Q: The target is a YwpF family protein from Virgibacillus: MKTFKLKGLRILEGSGEELLHHNIEMLDGLIINKEDDQDRWVLEVYTKRDQLPLLRRLQNERDEFMLEAVITKENNTPVVFISKIVNVNEMKENINVLFMGKIVDQRKSKIEALLETLIVDGYQGASLLKQFKKEINSQ

The starting binder is a nanobody: QVQLQESGGGLVQPGGSLRLSCAASGFTSPIDYARWYRQAPGEEREFVAFIIVDIGRTNYADSVKGRFTISRDNGKNTLYLQMNSLKPEDTAVYFCVAEDLSGVKSWGQGTQVTVSS

Where do they meet?

A: The site spans target strand residues, including V42, E44, K84, V86, N87, N89, L98 and M100, and loops carrying K34, D36 and R40. Numbering runs sequentially along each chain. All structures and binding effects here are computed, not measured.

Q: In the binder's CDR2, D54 forms a salt bridge with target K34, close to the like charge of D36. In CDR3, L101 grazes target Q38 and R40. Is D54N with L101I better, worse or a tie?

A: A predicted tie, so the start remains the working design. N54 hydrogen-bonds to K34, and I101 stays peripheral. Losing the salt bridge may be offset by escaping D36's repulsion.

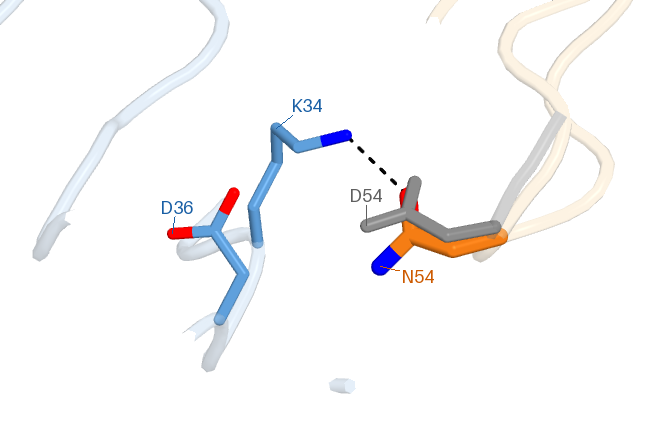
D54N beside target K34 and D36, with the old side chain gray, the new one orange and target residues blue. Here and below, any dashes link polar atoms that lie close in one sampled model; the text goes by what most predictions agree on, which may be fewer bonds.

Q: Binder Y33, in CDR1, touches target V86 and hydrogen-bonds to K84. Binder R57, in CDR2, lies against target L30 and I32 and pairs with E44. What's the verdict on Y33H with R57L?

A: Favorable: stronger predicted binding, and both carry forward. H33 keeps only V86, while L57 meets target L98. Nonpolar contact may outweigh the lost polar bonds, though neither replacement is isolated.

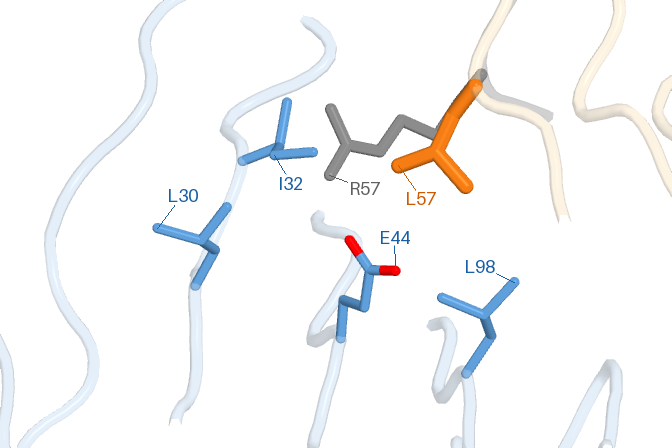
R57L with target L30, I32, E44 and L98.

Q: Binder F50, in CDR2, rests against target V86, N87 and L98. How would F50N change engagement?

A: It greatly weakens predicted engagement, leaving no reliable binding arrangement. A small amide probably cannot replace the ring on this largely nonpolar patch.

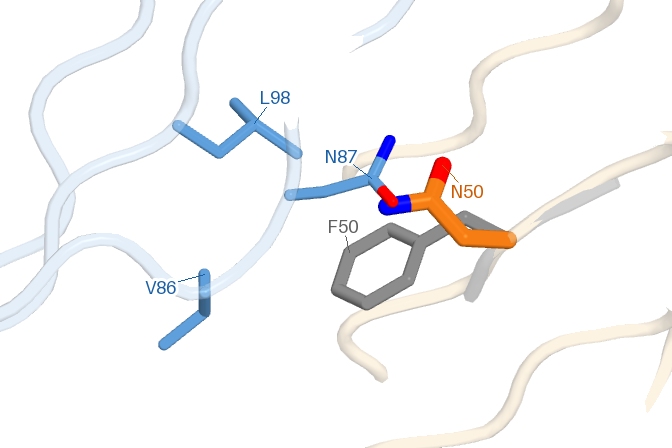
F50N laid onto the earlier pose, with target V86, N87 and L98.

Q: Binder R35 hydrogen-bonds to target N87 and the V86 backbone, while L101 has only its glancing contacts. Does R35Q with L101K hurt binding?

A: No, it is predicted to help, and both join the working design. Q35 keeps the N87 bond, and binder N59 gains one there too. K101's backbone bonds to target Q38, although its charge sits near R40. The new bonds may explain the gain, but the credit cannot be divided.

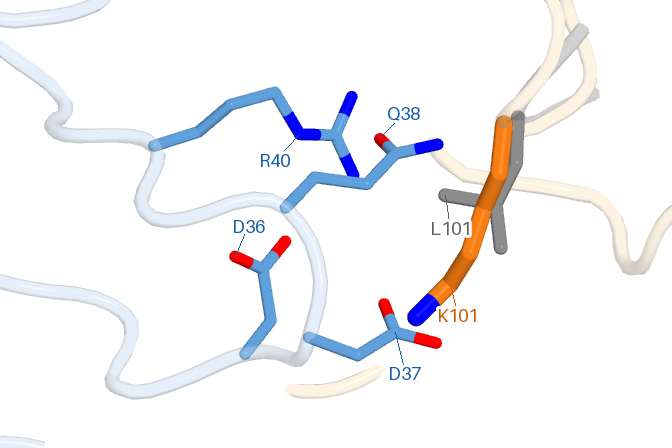
L101K with target D36, D37, Q38 and R40.

Q: Binder I55 touches target M1 and K34, and binder E99 forms a salt bridge with target K84. Does I55V with E99M weaken the interaction?

A: Yes, severely in the prediction, and the binder's placement becomes uncertain. Valine offers less nonpolar surface and methionine cannot pair with lysine's charge, so either could be responsible.

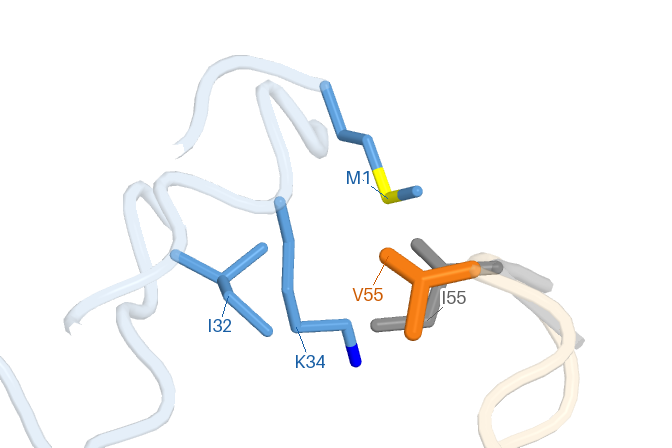
I55V laid onto the earlier pose, with target M1, I32 and K34.

Q: What verdict would you give F50H with I55H, replacing the side chains against target V86, N87 and L98 and against M1 and K34?

A: Very unfavorable; predicted binding drops sharply, with no dependable pose. Both replacements put polar rings where hydrocarbon sat, which may spoil the fit.

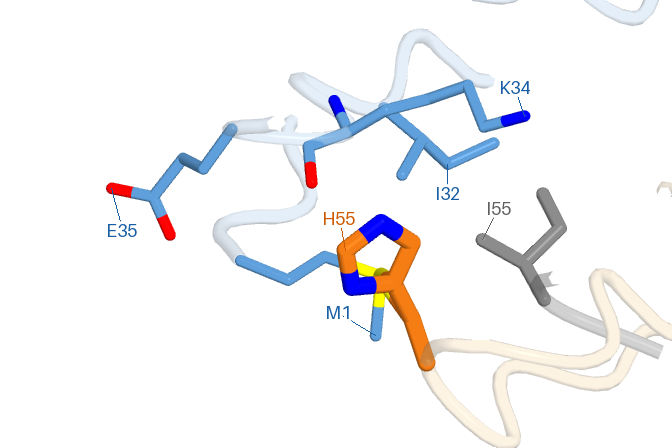
I55H with target M1, I32, K34 and E35.

Q: And F50H alone, at that V86, N87 and L98 patch: better, worse or tie?

A: Far worse by prediction. H50 reaches N87 and L98 but loses V86, and binder N59 loses its N87 bond. This replacement is costly even without I55H, suggesting that a flat ring is not enough.

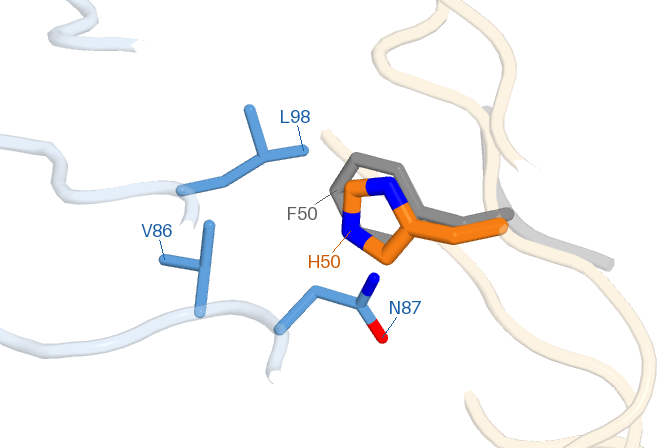
F50H with target V86, N87 and L98.

Q: Binder D32, in CDR1, forms salt bridges with target K34 and R40, near D36. What's the verdict on D32W?

A: Unfavorable: much weaker predicted binding, and no trustworthy placement. Tryptophan removes the charge complementing those basic residues, and its bulk may also crowd them.

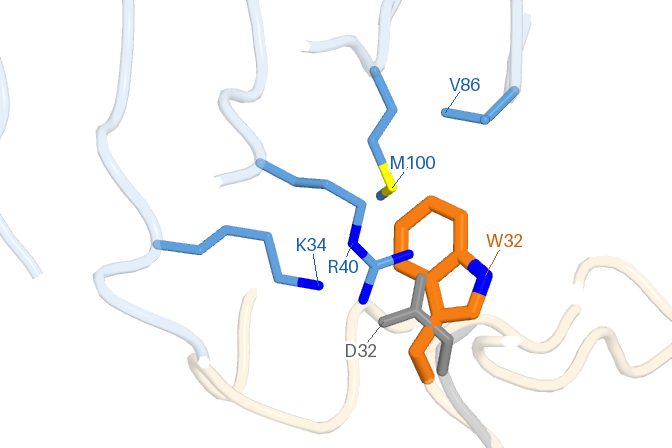
D32W laid onto the earlier pose, with target K34, R40, V86 and M100.

Q: How would D32E with F50M change engagement, given D32's salt bridges and F50's contacts with target V86, N87 and L98?

A: It weakens modeled engagement. E32 keeps both bridges and reaches target M100. M50 misses V86, and binder Q35 and N59 lose their N87 bonds. That makes methionine the likelier cause, without proving it.

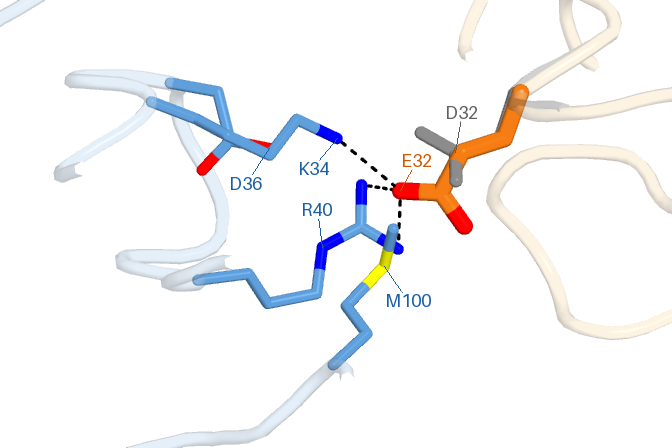
D32E with target K34, D36, R40 and M100.

Q: Does F50Y, adding a hydroxyl to the ring against target V86, N87 and L98, hurt binding?

A: Yes, it is predicted to hurt badly. Y50 hydrogen-bonds to target E44 but leaves V86. Binder Q35 and N59 lose their N87 bonds, and binder I52 loses target V42. Accommodating the hydroxyl seems to disturb more than its bond repays.

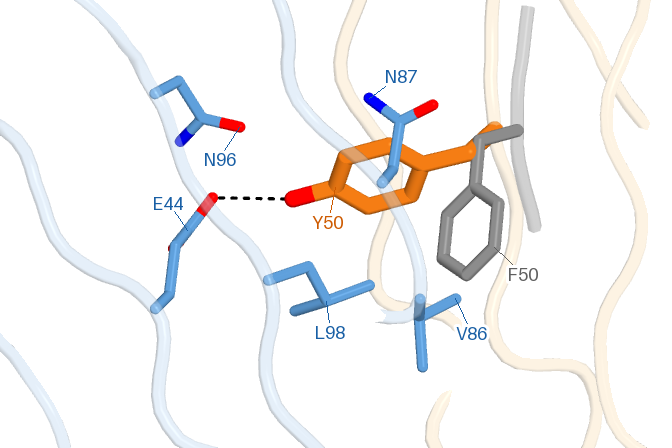
F50Y with target E44, V86, N87, N96 and L98.

Q: Binder H33 touches target V86. Does reverting it with H33Y weaken the interaction?

A: No, the predicted interaction is essentially unaffected, and H33 stays. Tyrosine also touches V86, without regaining its K84 bond. Either ring seems adequate, which suggests R57L supplied the earlier gain.

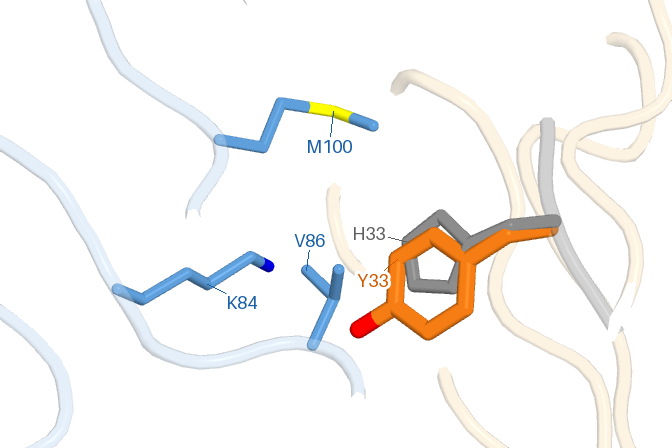
H33Y with target K84, V86 and M100.

Q: Binder N59, in CDR2, hydrogen-bonds to target N87 and N89, while F50 covers V86, N87 and L98. What verdict would you give F50I with N59Y?

A: Unfavorable; computed binding goes down. I50 misses V86, and Y59 exchanges its asparagine partners for target E44 and L98. Binder I52 also loses V42. Either replacement could account for the decline.

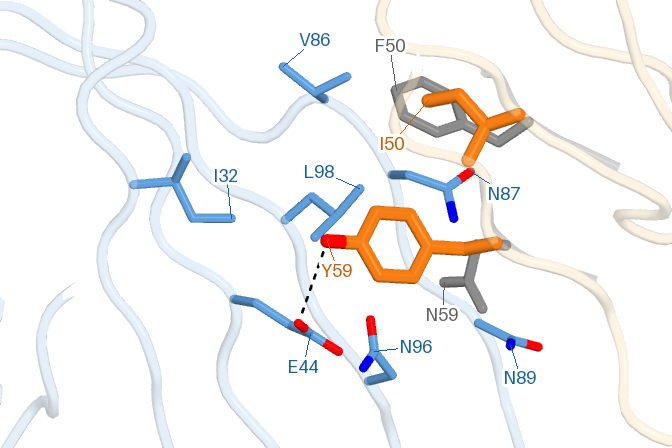
N59Y and F50I with target I32, E44, V86, N87, N89, N96 and L98.

Q: Take D32E with N59S, changing the partners of target K34 and R40 and of N87 and N89. Better, worse or tie?

A: A tie in the model, so neither is kept. E32 preserves the salt bridges and touches M100, while S59 bonds to N89 but not N87. Glutamate appears tolerable, adding to the suspicion that F50M caused the earlier loss.

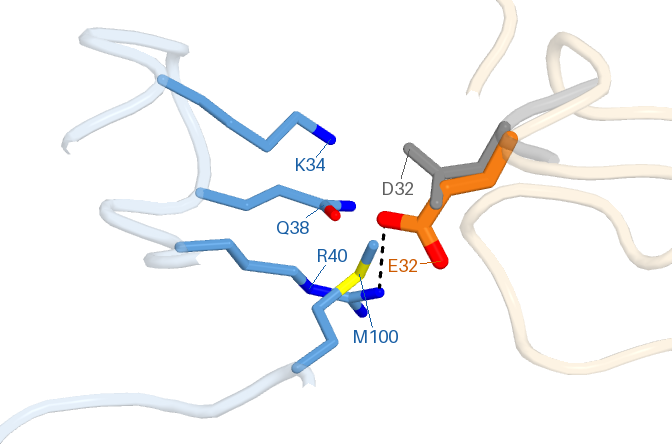
D32E with target K34, Q38, R40 and M100.

Q: What's the verdict on F50S, again replacing the ring against target V86, N87 and L98?

A: Unfavorable: weaker predicted binding. S50 hydrogen-bonds to N87 but abandons V86 and L98, and binder Q35 and N59 lose their hydrogen bonds to the target. Lost nonpolar contact probably matters, though the contacts don't explain why serine costs less than histidine or tyrosine.

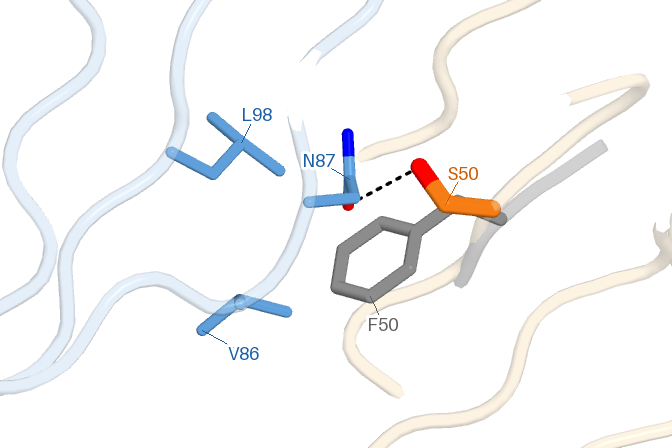
F50S with target V86, N87 and L98.

Q: How would N59D change engagement, where the amide now bonds to target N87 and N89?

A: It strengthens predicted engagement and enters the working design. D59 keeps N89 and trades N87 for target N96, while binder D32 gains contact with M100. A carboxylate may accept hydrogen bonds from these target amides more strongly than asparagine does.

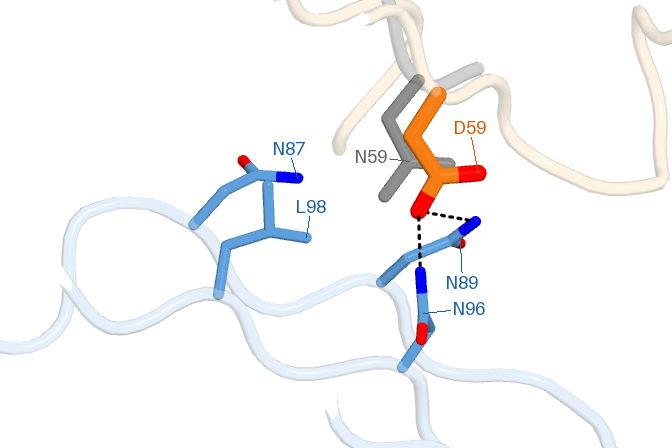
N59D with target N87, N89, N96 and L98.

Q: Binder D54 still pairs with target K34, near D36. Does D54V hurt binding?

A: Yes, the predicted loss is large, with no convincing pose. Valine can offer K34 neither a charge nor the hydrogen bond asparagine supplied, so a polar partner seems important here.

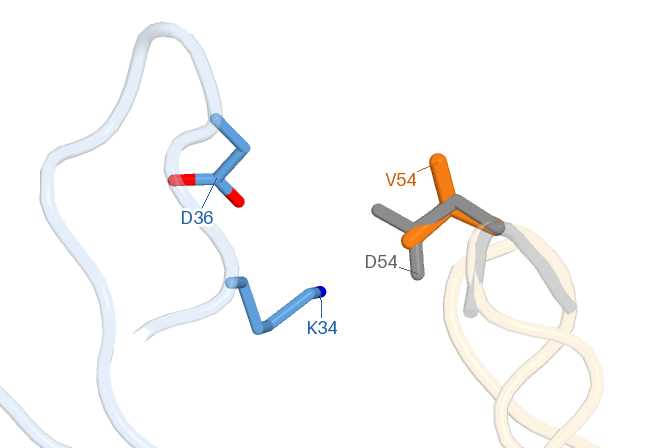
D54V laid onto the earlier pose, with target K34 and D36.

Q: Does F50W with I55F weaken the interaction, enlarging the side chains against target V86, N87 and L98 and against M1 and K34?

A: Yes, greatly in the model, and the binder shifts. W50 meets E44 and L98, while F55 spreads across target I32, N33, K34, R40 and V42. Binder D32 loses its K34 salt bridge. The combined bulk probably displaces established contacts.

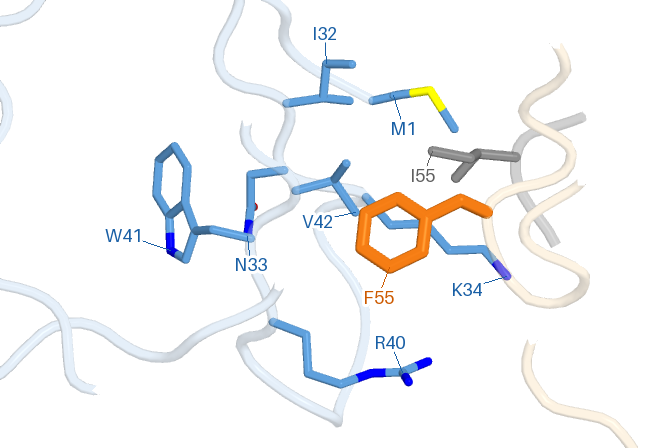
I55F with target M1, I32, N33, K34, R40, W41 and V42.

Q: Which design comes out best?

A: The one carrying Y33H, R35Q, R57L, N59D and L101K. Its predicted binding is far better than the start's, with a confidently modeled interface.

Its sequence is: QVQLQESGGGLVQPGGSLRLSCAASGFTSPIDHAQWYRQAPGEEREFVAFIIVDIGLTDYADSVKGRFTISRDNGKNTLYLQMNSLKPEDTAVYFCVAEDKSGVKSWGQGTQVTVSS

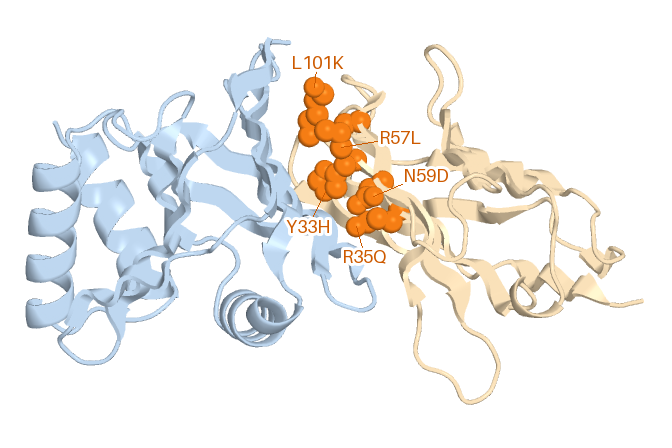
The final complex, with the target pale blue, the binder pale orange and side chains differing from the start as orange spheres.

Q: What does this target want from a binder?

A: The predictions favor phenylalanine at binder position 50, covering target V86, N87 and L98, with nonpolar L57 alongside. They favor an acid at 32 for target K34 and R40, aspartate or possibly asparagine at 54 for K34, and aspartate at 59 for N89 and N96. Histidine or tyrosine serves at 33.

Binder Q35 and K101 have support only as a pair. I55 against target M1 and K34, and E99 against K84, look worth keeping, though neither is changed alone. The binder's I52 against V42 and M100, and its framework F47 and Y60 near N89, also form part of the interface but go untested.

The predictions argue against replacing F50, putting hydrophobic side chains at 32 or 54, or enlarging 50 and 55 together.